# A nanobody against a NifU C-terminal domain-containing protein

The target is a NIF system FeS cluster assembly NifU C-terminal domain-containing protein from the Terrabacteria group.

Target sequence: MKDKEIEKKINEVLDKIRPYLENDGGSVKFNRYENGVVYVTLVGACAGCPLASSTLEDGIETALVNEIPEVIKVINEN

Starting nanobody, numbered sequentially along the chain: QVKLQESGGGLVQPGESLTLSCAVSVRLMISLTVGWYRQAPGKQREMVASISSLERTEYLDSVKGRFTVSRDNTKNTVKLQMNSLKPEDTAIYYCNALSRRRGREIHYWGQGTQVTVSS

In silico complex, binder last:
């Protein structure tokens, strides 16, 4: 599958997740996809939220890997 | 860590309906494929219904048209509507959440709820 098709699927998954992040005061931005790795930026992080960003990264990775066989992992860029 | 708790099992007559519910203790249930498995005595556990993050559903052939899986990602619940129940549907029903990470499948299971359809 070409990278553009994979990126389209990545954005479909992120679009489904984003409203739930926005309810908590955050969001996610897609940066790029390279060699099975999805690079994102977690935006806004929950102000006053006790939840660690690693828990959100794990949830995003789980959704992407479940839906897109080519995806191996997700990295949050700061 | 994902914790799952089923409810709604019981004893029913053939042709009746039951609704199973599962509470999923997780921050972001939308990220998981969730669903239902069942295991009858002496048989292997089998997938009954699943529903993905994109709300794509899969069903065991023998329950298609009778069972409907749904999810509420705001309340973190998964439901299985079981209509037209048959004695062959008798089993322990398990709520399941699936995570695929780093080449591994991880299944999280509830304790199960018994569904018995009298013959």
């Amino acid at each position: 599958m070409k990278d553009k098709e994979i990126e389209k699927k990545i954005n479909e998954v992120l679009d489904k997740i984003r409203p739930y992040l926005e309810n908590d005061g955050g969001s996610v931005k897609f940066n790029r996809y390279e060699n099975g790795v999805v690079y994102v930026t977690l935006v806004g992080a929950c102000a006053g939220c006790p939840l660690a960003s690693s828990t959100l990264e794990d949830g995003i990775e789980t959704a992407l890997v479940n839906e897109i066989p080519e995806v191996i992992k997700v990295i949050n860029e700061n | 860590q994902v914790k799952l708790q089923e409810s709604g099992g019981g004893l029913v007559q053939p042709g009746e309906s039951l609704t199973l519910s599962c509470a999923v203790s997780v921050r972001l249930m939308i990220s998981l494929t969730v669903g239902w498995y069942r295991q009858a005595p002496g048989k292997q556990r089998e997938m009954v219904a699943s529903i993905s993050s994109l709300e794509r559903t899969e069903y065991l052939d023998s329950v298609k048209g009778r069972f409907t899986v749904s999810r509420d990602n705001t309340k973190n619940t998964v439901k299985l509507q079981m209509n037209s129940l048959k004695p062959e549907d008798t089993a322990i029903y398990y709520c399941n959440a699936l995570s695929r990470r780093r080449g591994r499948e991880i299944h999280y299971w509830g304790q199960g709820t018994q569904v018995t359809v009298s013959s």

Every structure described here, and every rise, fall or lack of change in binding, is computed rather than measured.

## CDR1 at positions 30 and 31

The first mutant, p.Ile30Asn, puts a small amide in place of a hydrophobic side chain in the binder's CDR1. The starting nanobody cannot be placed reliably on the target, so Ile30 has no assignable partners. If this substitution is made, the binder is predicted to bind less well. The mutant's position is equally uncertain, leaving no contacts to explain the drop.

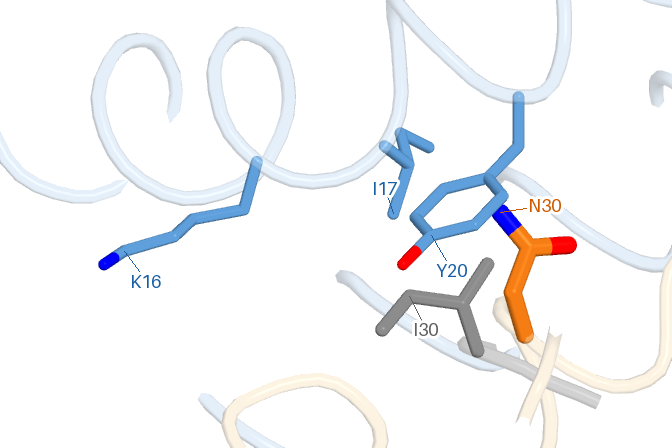
Close-up of p.Ile30Asn with target Lys16, Ile17 and Tyr20, showing the old side chain in gray, the new one in orange and target residues in blue. The close-ups each come from a single predicted structure, whose polar contacts are dashed; the text counts only contacts that most of the models share.

Next door, p.Ser31Lys adds length and positive charge to a binder residue whose partners are also unknown. This variant's affinity is estimated to be lower than that of the parent, the best design so far. Again no dependable binding mode emerges.

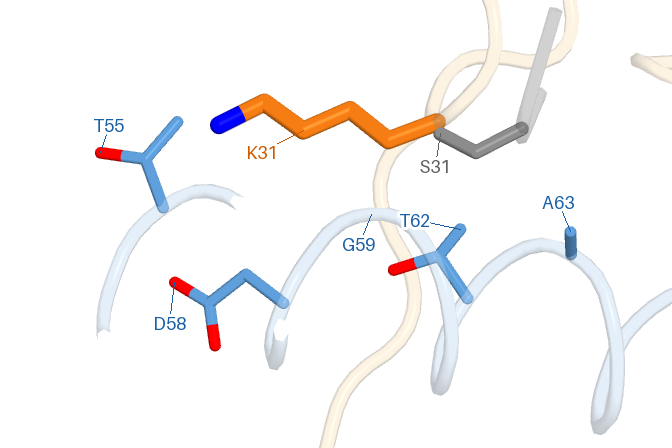
Close-up of p.Ser31Lys with target Thr55, Asp58, Gly59, Thr62 and Ala63.

The opposite charge arrives at the same serine with p.Ser31Glu. With glutamate in place, the binder is expected to underperform the parent, and its placement stays unresolved. Since both charges cost something, the trouble may be size or charge of either sign.

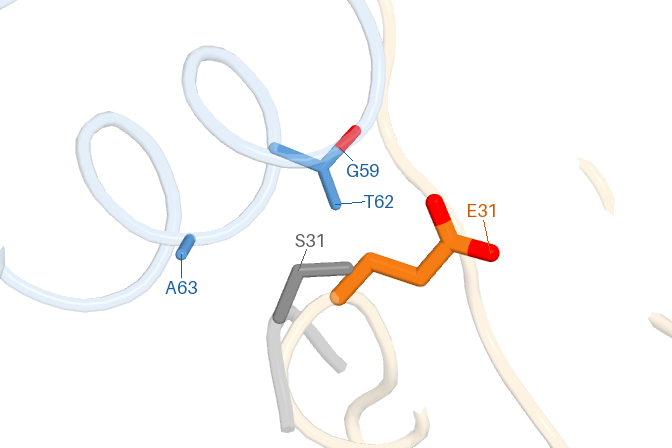
Close-up of p.Ser31Glu with target Gly59, Thr62 and Ala63.

## CDR2 and neighbouring CDR1

In CDR2, p.Ser53Thr adds a methyl group to another serine with no defined contacts. If it is made, the binder is predicted to bind far better. The complex now has a credible arrangement, in which binder Thr53 rests against target Glu67 and makes a backbone hydrogen bond to it. The branched side chain may both fill space and steady the loop. This mutant becomes the parent.

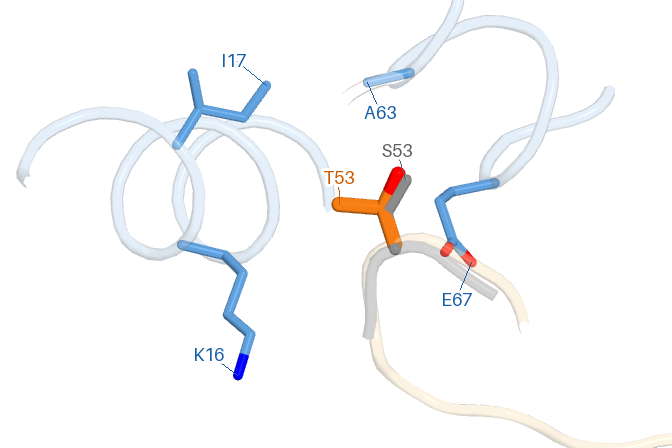
Close-up of p.Ser53Thr with target Lys16, Ile17, Ala63 and Glu67.

In this parent, binder Ile30 lies against target Lys16, Ile17 and Tyr20, and p.Ile30Gln makes it polar. The variant's affinity is estimated to fall below the parent's. Glutamine still reaches target Ile17 and Tyr20 but loses Lys16. An isoleucine, an aromatic ring and a lysine's carbon chain offer a largely greasy surface, which probably suits an amide poorly.

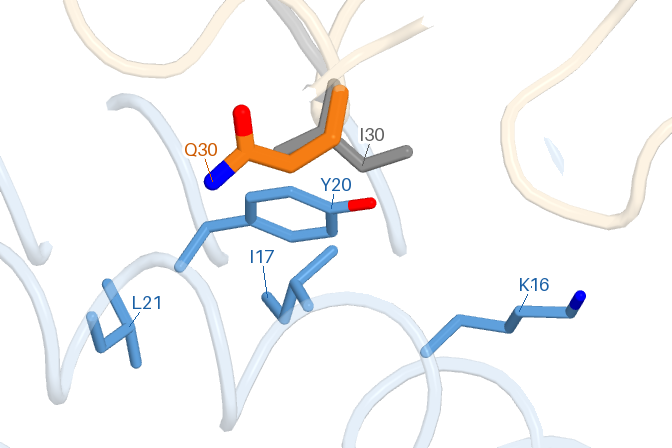
Close-up of p.Ile30Gln with target Lys16, Ile17, Tyr20 and Leu21.

The substitution p.Arg56Ser shortens a CDR2 arginine that forms a salt bridge with target Glu67 and sits near the like charge of target Lys9. With serine in place, the binder roughly matches the parent in predicted binding. Serine makes no persistent contact, and binder Leu28 and Leu54 lose touch with target Leu21 and Lys16, respectively. Relief of repulsion may offset these losses, or the salt bridge may be worth little. The parent is kept.

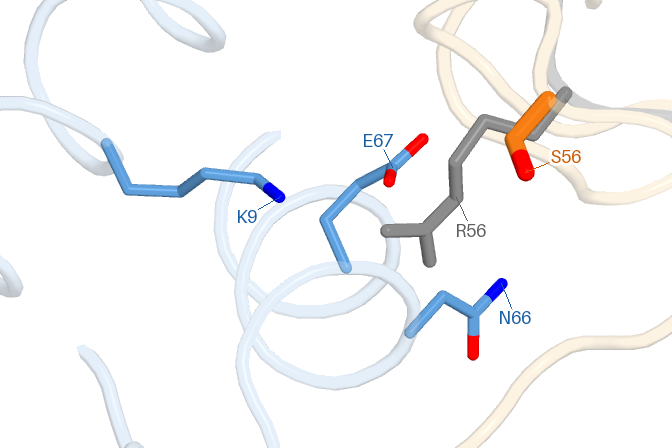
Close-up of p.Arg56Ser with target Lys9, Asn66 and Glu67.

Binder Leu54, changed by p.Leu54Met, nestles among target Glu12, Val13, Lys16 and Glu67 and makes a backbone hydrogen bond to Glu67. If methionine is substituted, the binder is expected to bind better. All these contacts persist, and in CDR3 binder Arg102 gains a backbone hydrogen bond to target Glu61. The flexible, unbranched side chain may fit the same site more comfortably and let the nanobody settle. Met54 is carried forward with Thr53.

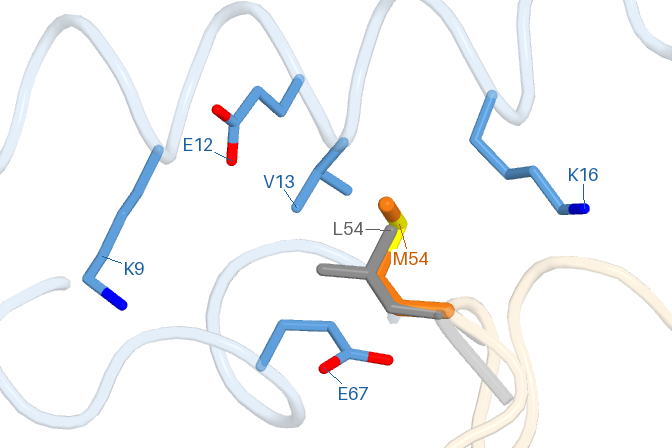
Close-up of p.Leu54Met with target Lys9, Glu12, Val13, Lys16 and Glu67.

With p.Ser52Gly, the binder gives up a serine that hydrogen-bonds to target Glu67. The variant's affinity is estimated to be close to the parent's. Glycine only grazes Glu67 and the bond from binder Arg102 to target Glu61 disappears, while binder Ser31 gains one to the backbone of target Gly59. These changes may roughly cancel, and Ser52 stays.

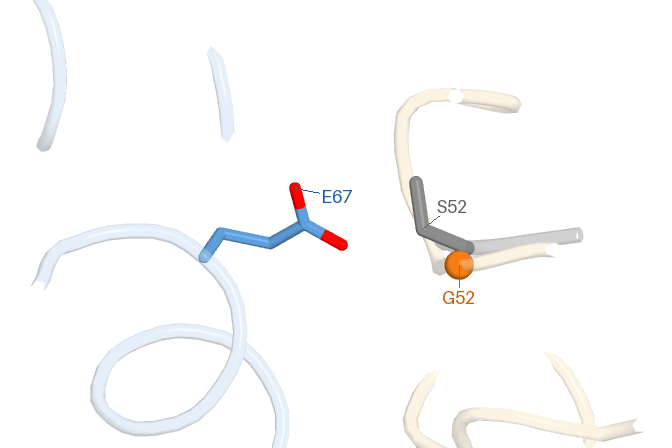
Close-up of p.Ser52Gly with target Glu67.

The reversion p.Thr53Ser removes the methyl from the binder threonine that leans on target Glu67 and bonds to it through the backbone. With serine restored, the binder is predicted to underperform the parent. The backbone bond survives, but the packing goes. CDR3 loosens too: binder Leu98 and Arg100 lose contacts with target Asn66, and binder Arg101 loses a salt bridge to target Glu61. The methyl thus seems to help seat more than its own loop.

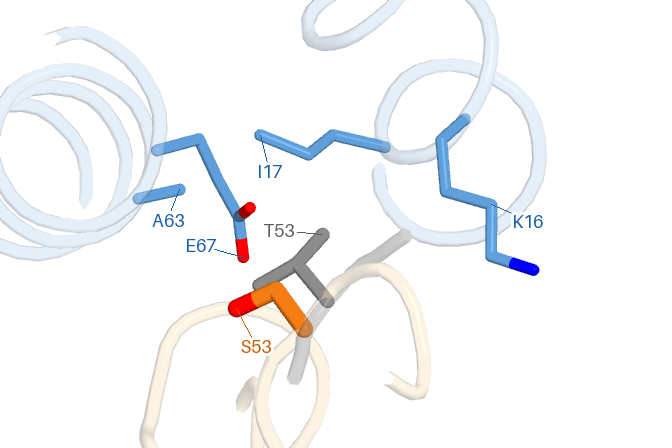
Close-up of p.Thr53Ser with target Lys16, Ile17, Ala63 and Glu67.

## Around target Thr62, Asn66 and Glu67

In CDR3, p.Ser99Arg replaces a binder serine that hydrogen-bonds to target Thr62. If this change is made, the binder is expected to bind about equally well. Arginine merely brushes Thr62, and the salt bridge between binder Arg101 and target Glu61 is lost. The contacts do not explain why this costs so little, and the parent stands.

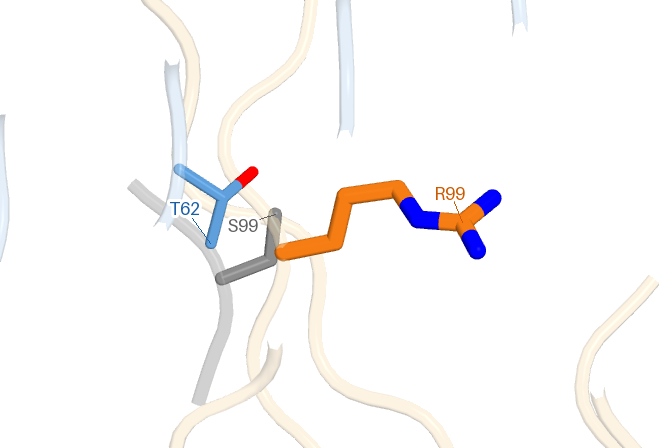
Close-up of p.Ser99Arg with target Thr62.

The substitution p.Leu32Ile swaps one isomer for another at a CDR1 residue that makes only glancing contact with target Thr62 and Asn66. This variant's affinity is estimated to be far below the parent's, and the nanobody can no longer be placed with confidence. Such light contacts cannot account for that. Branching closer to the backbone may disturb the shape of CDR1 itself.

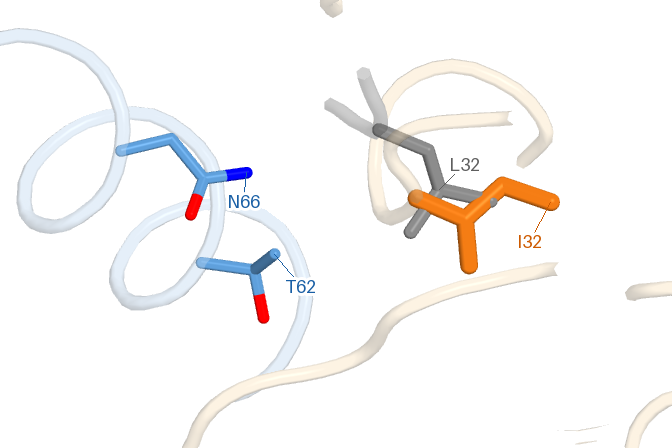
Close-up of p.Leu32Ile with target Thr62 and Asn66.

Back in CDR2, p.Arg56Asn trades the binder arginine paired with target Glu67 for a neutral amide. With asparagine in place, the binder is predicted to match the parent, more or less. Asn56 hardly reaches Glu67, while binder Ser31 picks up a hydrogen bond to the backbone of target Gly59. Two replacements now suggest that this salt bridge is dispensable, though neither improves on arginine, which stays.

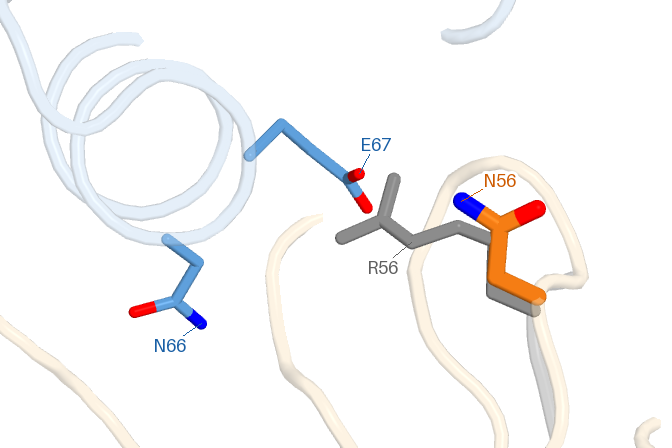
Close-up of p.Arg56Asn with target Asn66 and Glu67.

## Along CDR1

The mutant p.Met29Phe puts an aromatic ring at a binder position with no lasting target contact. If it is made, the binder is predicted to bind far better. Phe29 does not engage the target either, and the one new contact is a hydrogen bond from binder Arg100 to target Asn66. The benefit is presumably indirect, perhaps from the ring bracing CDR1 against the body of the nanobody. Phe29 joins Thr53 and Met54 in the parent.

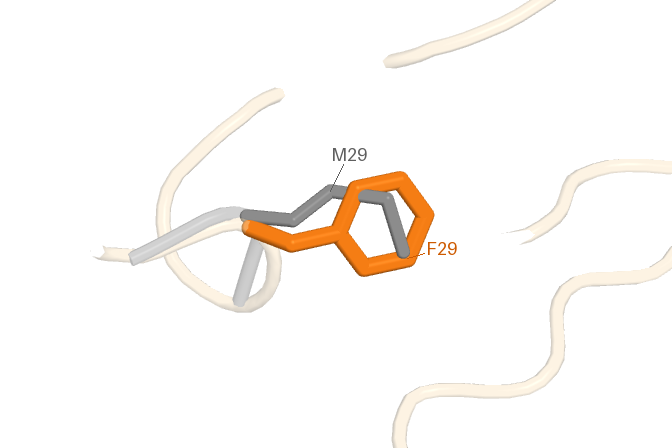
Close-up of p.Met29Phe, with no target residue near enough to be drawn.

Binder Ser31 now sits against target Gly59 and hydrogen-bonds to its backbone, and p.Ser31Arg makes it much larger. The variant's affinity is estimated to be far lower than the parent's. Arginine spreads over target Gly59, Thr62 and Ala63 but loses the hydrogen bond. Although binder Arg102 gains a salt bridge to target Glu61, binder Arg27 leaves target Thr55, and binder Arg100 loses its hydrogen bonds to target Thr62 and Asn66. Glycine lets a small residue approach the helix closely, so a long one probably props the interface open, which would also fit the lysine and glutamate results.

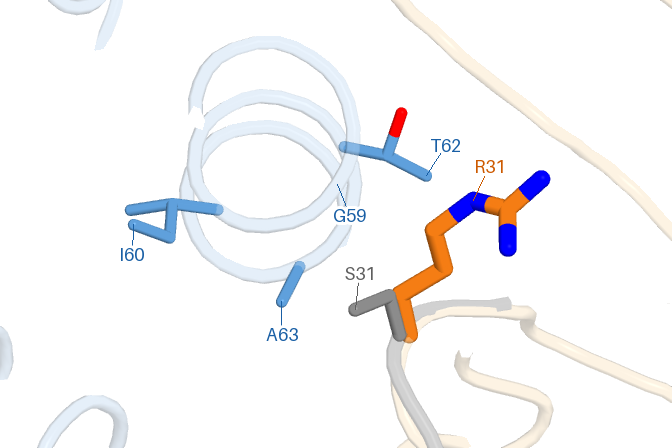
Close-up of p.Ser31Arg with target Gly59, Ile60, Thr62 and Ala63.

The substitution p.Leu28Lys brings a charge to a binder leucine that lies against target Tyr20, Leu21 and Gly59. With lysine in place, the binder is expected to underperform the parent. Lysine leaves that patch and just skims target Thr55. Binder Ser31 gains contact with target Thr62, but binder Arg27 loses target Thr55 and binder Arg100 loses a hydrogen bond to target Asn66. Most likely the nonpolar patch cannot accommodate the charge.

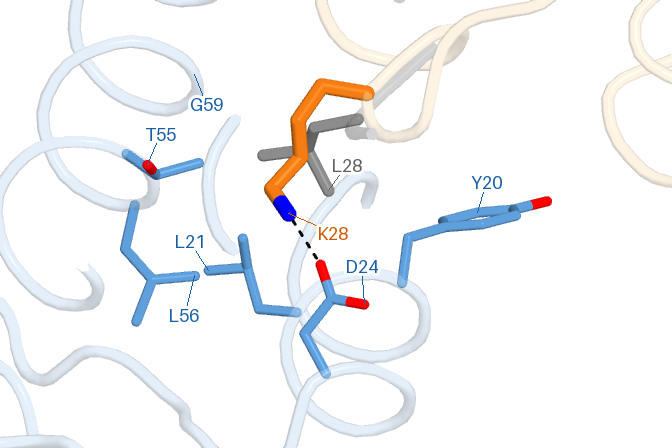
Close-up of p.Leu28Lys with target Tyr20, Leu21, Asp24, Thr55, Leu56 and Gly59.

With p.Ile30Arg, a long, charged side chain replaces the binder isoleucine that covers target Lys16, Ile17 and Tyr20. If this is done, the binder is predicted to bind far worse. No reliable arrangement remains to inspect. Positive charge beside target Lys16 may contribute, but the feature shared with asparagine and glutamine is the loss of a hydrophobic side chain.

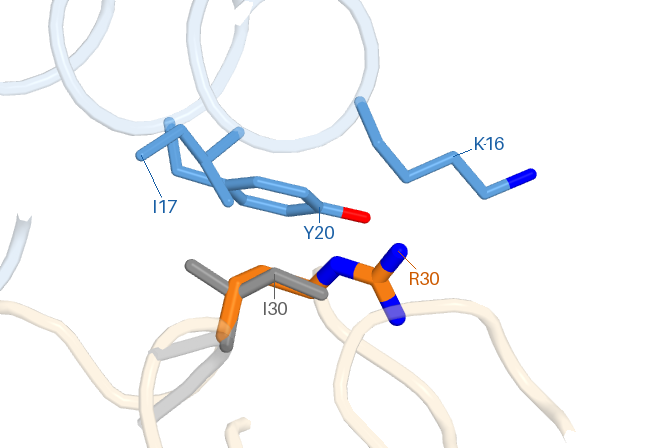
Close-up of p.Ile30Arg with target Lys16, Ile17 and Tyr20.

## The interface as a whole

The best design carries p.Met29Phe, p.Ser53Thr and p.Leu54Met. It is predicted to bind far better than the starting nanobody, with a confidently modelled interface.

Final sequence: QVKLQESGGGLVQPGESLTLSCAVSVRLFISLTVGWYRQAPGKQREMVASISTMERTEYLDSVKGRFTVSRDNTKNTVKLQMNSLKPEDTAIYYCNALSRRRGREIHYWGQGTQVTVSS

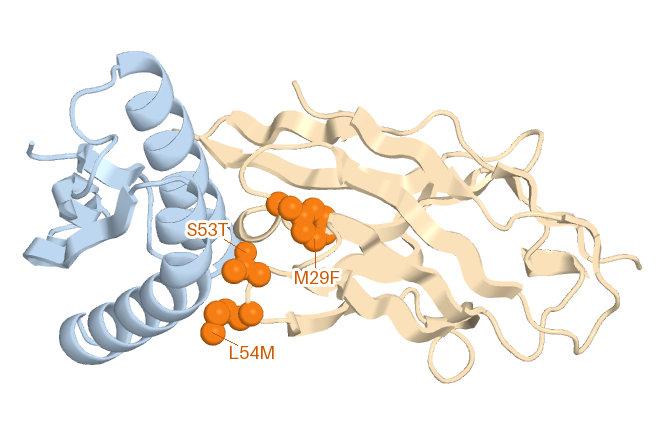
The final complex, with the target in pale blue, the binder in pale orange and side chains that differ from the start as orange spheres.

The predictions favor hydrophobic side chains at binder positions 28 and 30, covering the helical surface around target Ile17, Tyr20 and Leu21, and a small serine at 31 against target Gly59. In CDR2 they favor threonine at 53 against target Glu67 and methionine at 54 beside target Val13. Phenylalanine at binder position 29 and leucine at 32 matter despite little or no target contact, probably by shaping the loop.

Polar contacts complete the modelled interface. Binder Arg27 and Arg101 pair with target Asp24 and Asp58, respectively, and CDR3 hydrogen-bonds to target Glu61, Thr62 and Asn66. Of the polar positions changed, binder 52, 56 and 99 tolerate the replacements tried, without gain. The predictions argue against polar or charged residues on the hydrophobic patch, long charged side chains at binder position 31, and isoleucine at 32.